# Substitutions in an antibody Fv modelled against TrkA

The starting design was an antibody Fv directed at the potassium transporter protein TrkA. All structures and binding outcomes described here came from computation, not from experiment.

Target sequence: MAGQVPITETPLPGIGTQYTLSTTAGRAISVVAGRDGVRRIAFYNVDDPDACGPGVRLTRAEALALAELLAED

Starting design, numbered sequentially along each chain: VH: EVQLVESGGGLVQPGGSLRLSCAASGYTFDSYAINWVRQAPGKGLEWVGDILILFDIINYNQNFKDRFTISRDKSKNTAYLQMNSLRAEDTAVYYCARIDYFSPPGHIPFYWGQGTLVTVSS VL: DIQMTQSPSSLSASVGDRVTITCRASESLIFDGTIVLNWFQQKPGKAPKLLIYSVSKLESGVPSRFSGSGSGTDFTLTISSLQPEDFATYYCHQMVSYPRAFGQGTKVEIK

In silico complex, binder last:
Amino acid sequence: MAGQVPITETPLPGIGTQYTLSTTAGRAISVVAGRDGVRRIAFYNVDDPDACGPGVRLTRAEALALAELLAED
Amino acid sequence: EVQLVESGGGLVQPGGSLRLSCAASGYTFDSYAINWVRQAPGKGLEWVGDILILFDIINYNQNFKDRFTISRDKSKNTAYLQMNSLRAEDTAVYYCARIDYFSPPGHIPFYWGQGTLVTVSS
Amino acid sequence: DIQMTQSPSSLSASVGDRVTITCRASESLIFDGTIVLNWFQQKPGKAPKLLIYSVSKLESGVPSRFSGSGSGTDFTLTISSLQPEDFATYYCHQMVSYPRAFGQGTKVEIK
Repeated sequence: MAGQVPITETPLPGIGTQYTLSTTAGRAISVVAGRDGVRRIAFYNVDDPDACGPGVRLTRAEALALAELLAED
Repeated sequence: EVQLVESGGGLVQPGGSLRLSCAASGYTFDSYAINWVRQAPGKGLEWVGDILILFDIINYNQNFKDRFTISRDKSKNTAYLQMNSLRAEDTAVYYCARIDYFSPPGHIPFYWGQGTLVTVSS
Repeated sequence: DIQMTQSPSSLSASVGDRVTITCRASESLIFDGTIVLNWFQQKPGKAPKLLIYSVSKLESGVPSRFSGSGSGTDFTLTISSLQPEDFATYYCHQMVSYPRAFGQGTKVEIK
């Protein structure tokens, strides 16, 4: 998967910004980057996003660690 | 089309509790919040709180934070307002309003229910 | 917390009049370069209805006699030629920060 994957950015006034990545399998990953430094991640089916479980709340340090893990070969 | 139906209003004595429901129908968008707004008889609109549905990010008007709790049931597309320790001044029509956030940002649709009356009286 | 103050609290006008309602915020309503100020119309016994979003953008189905303007902290709703169905209460509303807030309302009555 080289090159750019489309990411939707949605401003959330008073909260931060929501970023959404869609996959080819009909699923999505959304991240809320709060202005307080907290990151929240949710994984869901595009057809029924409200059925997902609670998102995972990450500190900034946890988010950086996750990013490092995802970038490993 | 998005439709919102509030329920759970009624007459309650001071110190009592009620749970209001806001049932939504329709397709989900990129992101949306359910807001609770109340209006006392002859008075203006007062924001109570909201919930960003996908992430359960909840914010309150501080005047209510100790007595009111906002939650949701993901499987039923329903938001709740739990009201405890009710006082006469809590008498109002309670509205829910769905606010959709889009990308690119611009149009911010507001969908209002018709309201449910809560009367707090001896 | 951002205080929202409308002026006047009420007014009487005749059909065909130009009506102007002001809304002042105690702090700037800019979020990421966008002003998040809305106007609602409410008729007795009914839920509010969105008229204008983002200061000046008309909601779908809202007549062009409604317009909004303003900057930073000072905002105006204008009805260029008042119609019988425009007699209502109007609220400004900010979504730039928490807590969200409405103005106290401006009641427009028939003269």

Heavy F55 lay across the target's strands at S30–V32 and R40–A42, flanked by heavy L54 and I57. Heavy D30 and S31 hydrogen-bonded to target Q18, and heavy Y32 to target D50. Both chains gathered around the target's P11–I15 stretch: heavy Y101 and light F31 and Y98 supplied aromatic rings, while light V96 and R100 hydrogen-bonded to its backbone.

Each round was compared with the template, the best design so far, and substitutions were carried forward only when they improved on it.

## Round 1: heavy Y101F and light F31Y

Heavy Y101F and light F31Y were predicted to weaken binding greatly. Both original rings rested on target L12 and P13, with light F31 also reaching target R35. One ring lost a hydroxyl and the other gained one, but the variant could not be placed reliably, so contacts offered no explanation.

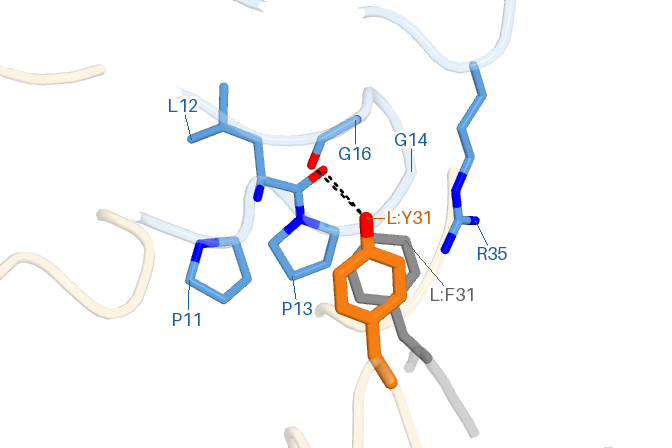
Light F31Y near target P11–G14, G16 and R35, with the old side chain gray, the new one orange and target residues blue. Here and below, any dashes link polar atoms that lie close in one sampled model; a bond that most other predictions lack is treated as absent in the text.

## Round 2: heavy Y101F and S103E, light M95I

The form with heavy Y101F, heavy S103E and light M95I performed far worse than the template in prediction. Heavy S103 had hydrogen-bonded to the backbone of target E9, and light M95 had grazed target P13. No dependable pose emerged. Removing the heavy Y101 hydroxyl was common to both rounds, making it a suspect.

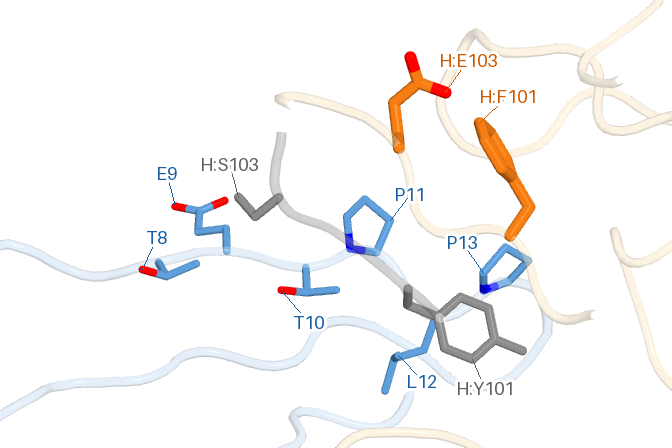
Heavy Y101F and S103E, overlaid on the earlier pose beside target T8–P13.

## Round 3: heavy S31N, light M95W and Y98L

Heavy S31N with light M95W and Y98L amounted to a large predicted impairment. Heavy S31 had bonded to target Q18, and light Y98 had covered target G14 and I15. Losing that ring or adding tryptophan near target P13 may have spoiled the fit, although the new arrangement was unresolved.

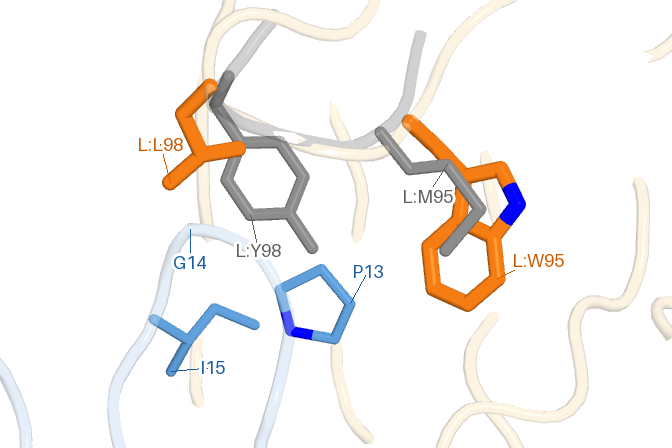
Light Y98L and M95W beside target P13, G14 and I15.

## Round 4: heavy D30Q and S103N

For the heavy D30Q and S103N variant, computed affinity decreased relative to the template. Heavy Q30 leaned on target P49 instead of bonding through its backbone to target Q18, and heavy N103 lost the serine's hold on target E9 and T10. The links from heavy S31 to target Q18 and heavy Y32 to target D50 also disappeared, suggesting that the first heavy loop had loosened.

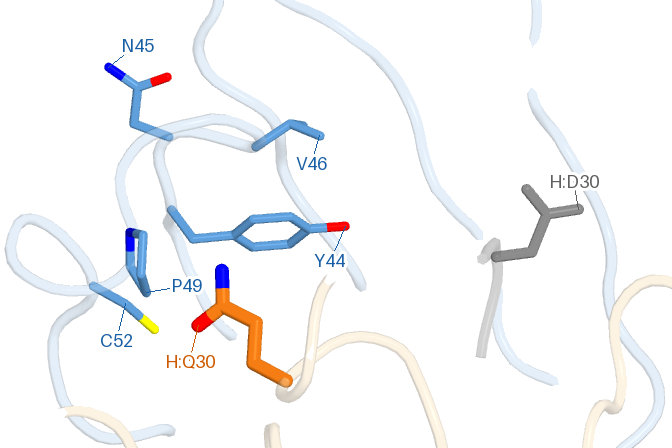
Heavy D30Q near target Y44, P49 and C52, with the old binder overlaid on the new pose.

## Round 5: heavy S103L and light S97L

The prediction for heavy S103L and light S97L read as a large loss in affinity. The heavy serine had met target E9 and T10, while the light serine only brushed target G14. Leucine adds bulk and has no hydrogen-bonding side chain, but without a trustworthy pose the cause remained open.

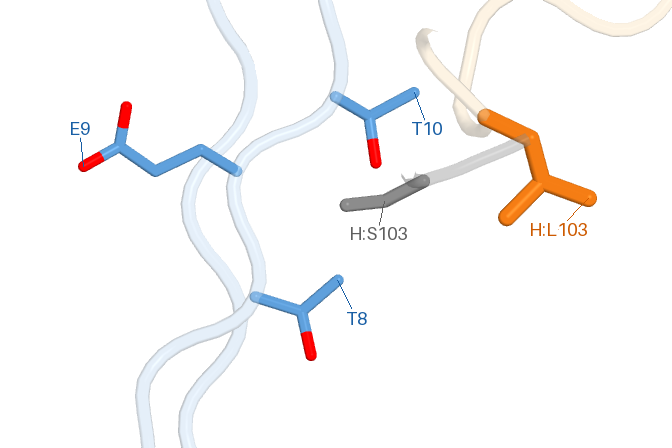
Heavy S103L, overlaid on the earlier pose beside target T8, E9 and T10.

## Round 6: heavy Y101H and P105E

Once heavy Y101H and P105E were in the sequence, expected affinity was much lower. The tyrosine had lain against target L12 and P13, and the proline against target P11. No clear binding mode remained; polar replacements plausibly suited this nonpolar stretch poorly.

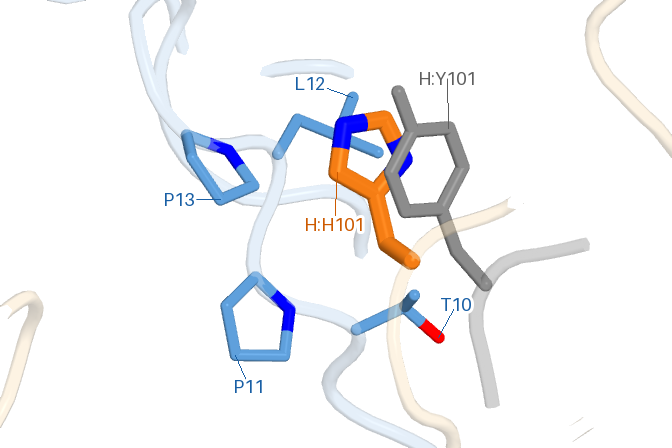
Heavy Y101H beside target T10–P13.

## Round 7: heavy T28F and F55Y

Heavy T28F and F55Y sharply weakened modelled binding. Heavy T28 had touched target P49, and heavy F55 had occupied the strand surface around target V32 and A42. That close fit may have left no room for a hydroxyl, but the pose was uncertain and the bulkier heavy F28 could equally have interfered.

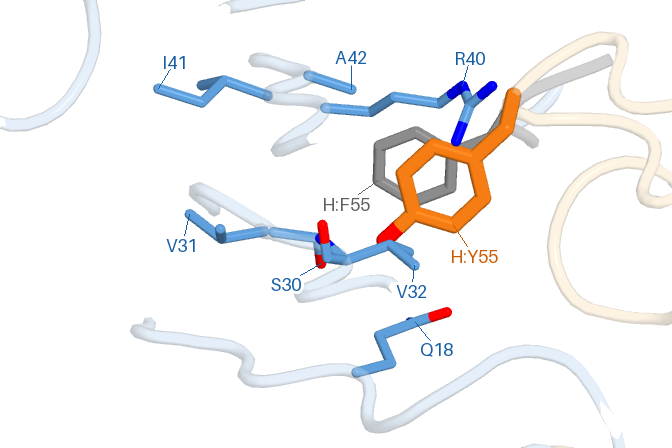
Heavy F55Y, overlaid on the earlier pose among target Q18, S30–V32 and R40–A42.

## Round 8: heavy Y101H and S103Y

Against the target, the heavy Y101H and S103Y form was predicted to perform far worse than the template. The original pair had contacted target E9, T10, L12 and P13; the replacements could not be located with confidence. A second loss with histidine hinted that heavy position 101 preferred tyrosine.

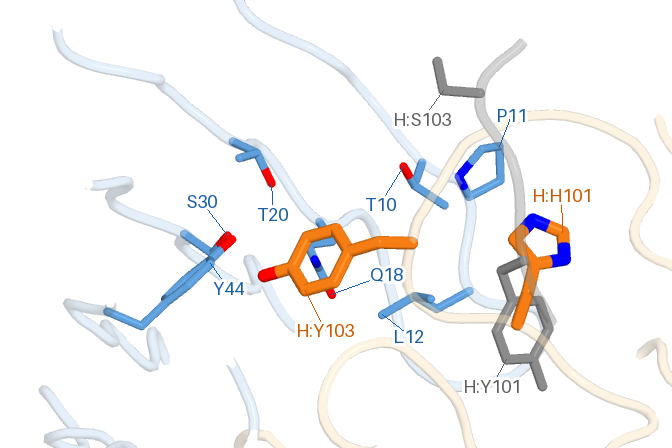
Heavy S103Y and Y101H, overlaid on the earlier pose near target T10–L12, Q18 and Y44.

## Round 9: heavy S31A and I57L

Heavy S31A with I57L was a predicted impairment. Leucine kept the isoleucine's contacts with target I15 and R40, but alanine, lacking a hydroxyl, lost the bond to target Q18. Heavy Y32 also left target D50, and heavy L54 left target Y44. A new contact between heavy F102 and target Q18 apparently did not compensate.

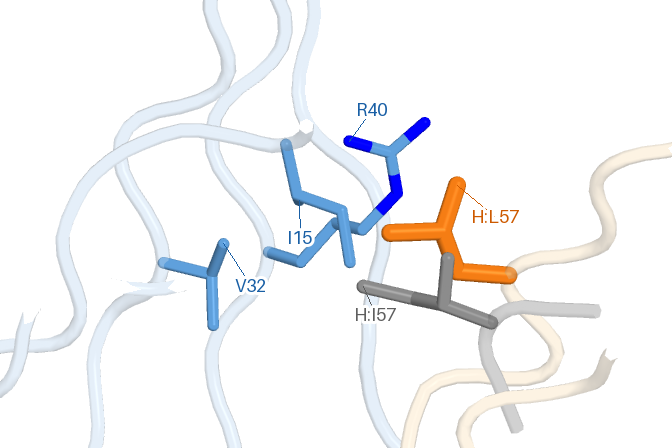
Heavy I57L beside target I15, V32 and R40.

## Round 10: heavy L52I and light S97K

In the variant with heavy L52I and light S97K, computed affinity fell far below the template's. Heavy L52 had rested on target L12, and light S97 had skimmed target G14. Altered branching might have disturbed the first contact, or a positive charge might have been unwelcome at the second; no reliable structure distinguished these possibilities.

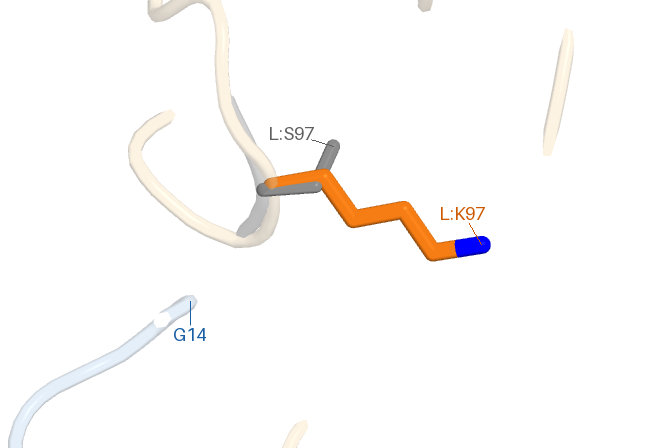
Light S97K, overlaid on the earlier pose beside target G14.

## Round 11: heavy S31V and F55Y, light F31L

Heavy S31V, heavy F55Y and light F31L read as a large loss in predicted affinity. Together they removed a hydroxyl near target Q18, added one against the target's strands, and took a ring away from target L12 and P13. The complex was too uncertain to apportion blame.

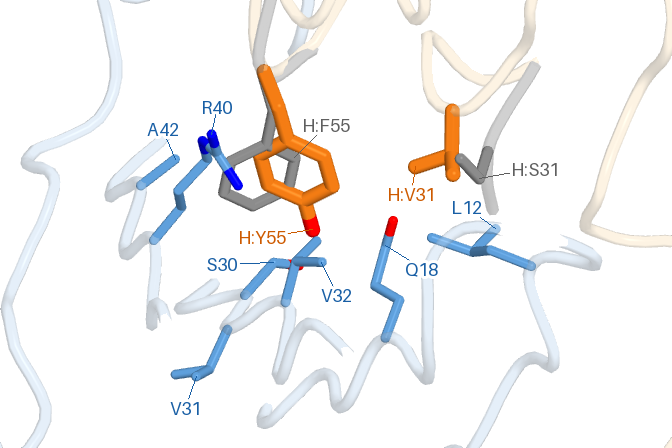
Heavy F55Y and S31V, overlaid on the earlier pose near target Q18, S30–V32, R40 and A42.

## Round 12: light F31W and R100K

With light F31W and R100K in place, expected affinity was much lower. Tryptophan may have crowded target L12, P13 and R35, where the phenylalanine had sat, and the shorter lysine may have missed the arginine's bond to the target P13 backbone. No credible pose was available to check either idea, and the starting design remained the template.

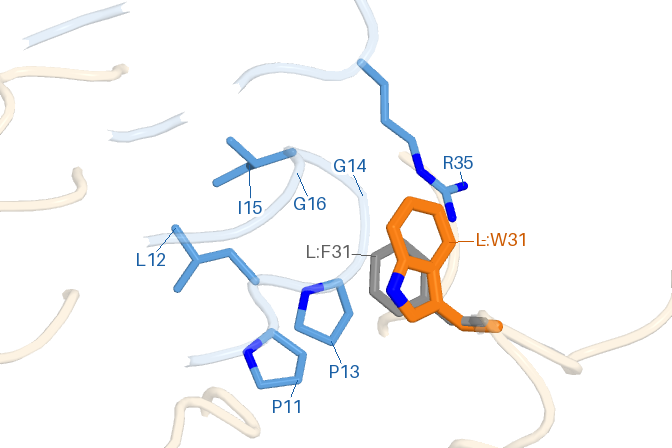
Light F31W, overlaid on the earlier pose beside target P11–G16 and R35.

## Round 13: heavy D30P and light V55A

Heavy D30P and light V55A were predicted to strengthen binding, and both entered the template. Proline kept the backbone bond to target Q18 and added contact with target Y44; its ring may also have steadied the loop. Light position 55 made no lasting target contact before or after, though an indirect contribution was possible.

Elsewhere, heavy F102 settled onto target P11 and P13, while heavy S103 lost its bond to target E9 and heavy P105 left target P11. Those older contacts therefore seemed dispensable.

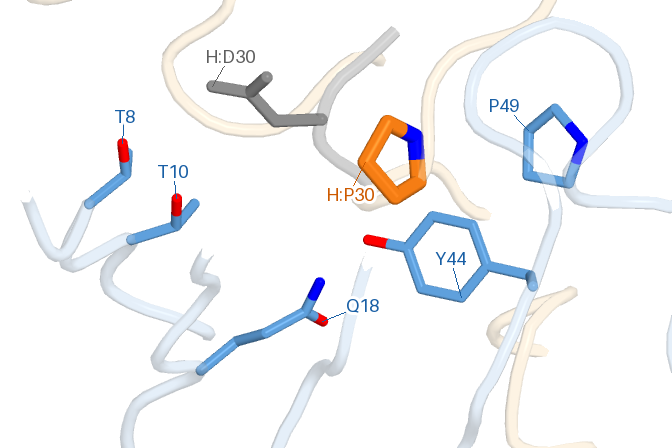
Heavy D30P with target T8, T10, Q18, Y44 and P49.

## Round 14: heavy P30D, F55L and I57F

The heavy P30D, F55L and I57F form performed far worse in prediction than the new template. Heavy L55 retained target V32 and R40 but lost target S30, I41 and A42, suggesting that leucine was too small for this surface. Heavy F57 still met target I15 and R40. Heavy D30 bonded to target Y44 instead of Q18. Heavy Y32 released target D50 and heavy F102 left target P11, although heavy I108 gained target P13.

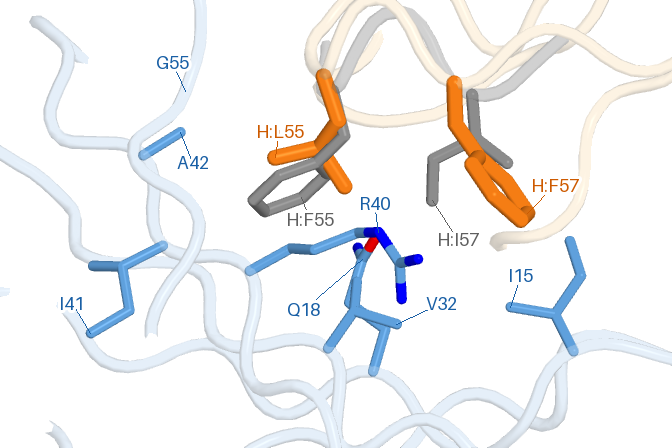
Heavy F55L and I57F among target I15, Q18, V32 and R40–A42.

## Round 15: heavy I57L and S103P

Heavy I57L with S103P registered as a computed impairment. Leucine again preserved contact with target I15 and R40, and proline reached target P11 where serine had been unengaged. Heavy Y101 also gained target P11, and heavy F55 gained target Q18. However, the bonds from heavy P30 to target Q18 and heavy Y32 to target D50 vanished, perhaps outweighing the added packing.

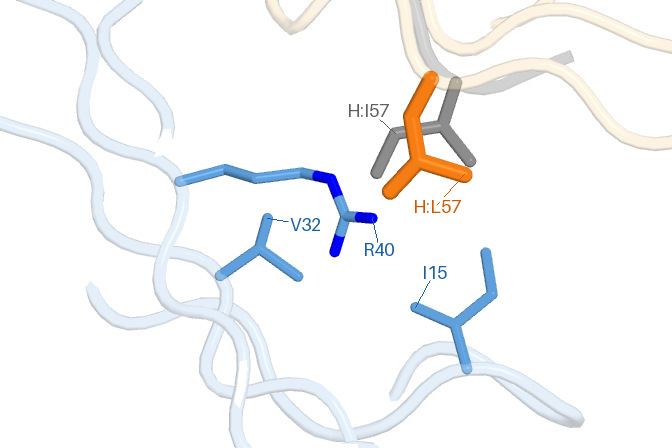
Heavy I57L with target I15, V32 and R40.

## Round 16: light F31Y, E59Q and S97D

For the light F31Y, E59Q and S97D variant, predicted affinity increased relative to the template, and all three were kept. Light Y31 preserved the ring's contacts with target P11, L12 and P13 and added a hydrogen bond to the target G16 backbone. Light D97 formed a salt bridge with target R35, where serine had merely grazed target G14. Light position 59 remained without steady target contact.

Either new interaction could have helped, but neither was tested alone. Light F31Y had also appeared in round 1, so its accompanying substitutions evidently mattered.

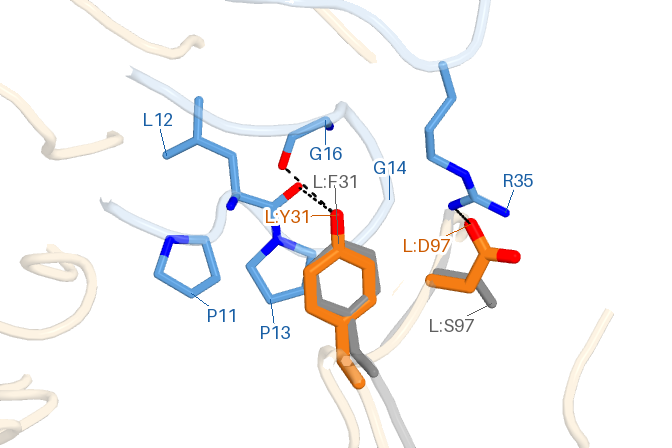
Light F31Y and S97D near target P11–G14, G16 and R35.

## The final design and what the target favored

The best design carried heavy D30P and light F31Y, V55A, E59Q and S97D. It was predicted to bind far better than the start, with moderate confidence in the modelled interface.

Final design: VH: EVQLVESGGGLVQPGGSLRLSCAASGYTFPSYAINWVRQAPGKGLEWVGDILILFDIINYNQNFKDRFTISRDKSKNTAYLQMNSLRAEDTAVYYCARIDYFSPPGHIPFYWGQGTLVTVSS VL: DIQMTQSPSSLSASVGDRVTITCRASESLIYDGTIVLNWFQQKPGKAPKLLIYSASKLQSGVPSRFSGSGSGTDFTLTISSLQPEDFATYYCHQMVDYPRAFGQGTKVEIK

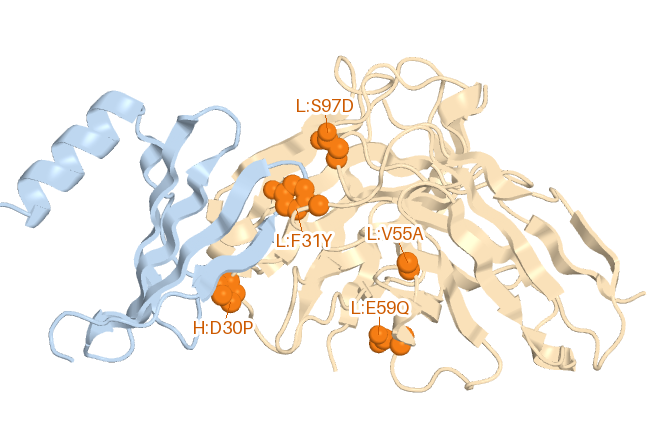
The final complex, with the target pale blue, the binder pale orange and side chains that differ from the start as orange spheres.

On the target's strands, the predictions favored phenylalanine at heavy 55, flanked by nonpolar heavy L54 and I57. Nearby, they favored proline at heavy 30 and serine at heavy 31, bonded to target Q18, and tyrosine at heavy 32, bonded to target D50. Every losing variant with an interpretable pose had lost that last bond.

Around target P11–G16, they favored aromatic rings at heavy 101 and 102 and light 31 and 98, with hydrogen bonds to the target backbone from light Y31, V96 and R100. Aspartate at light 97 complemented target R35.

The predictions argued against replacing heavy S31, F55, I57, Y101 or S103, and against leucine or lysine at light 97, although each was tried only alongside other substitutions. Overall, they favored adding contacts while preserving the aromatic packing and the hydrogen bonds of the first heavy loop.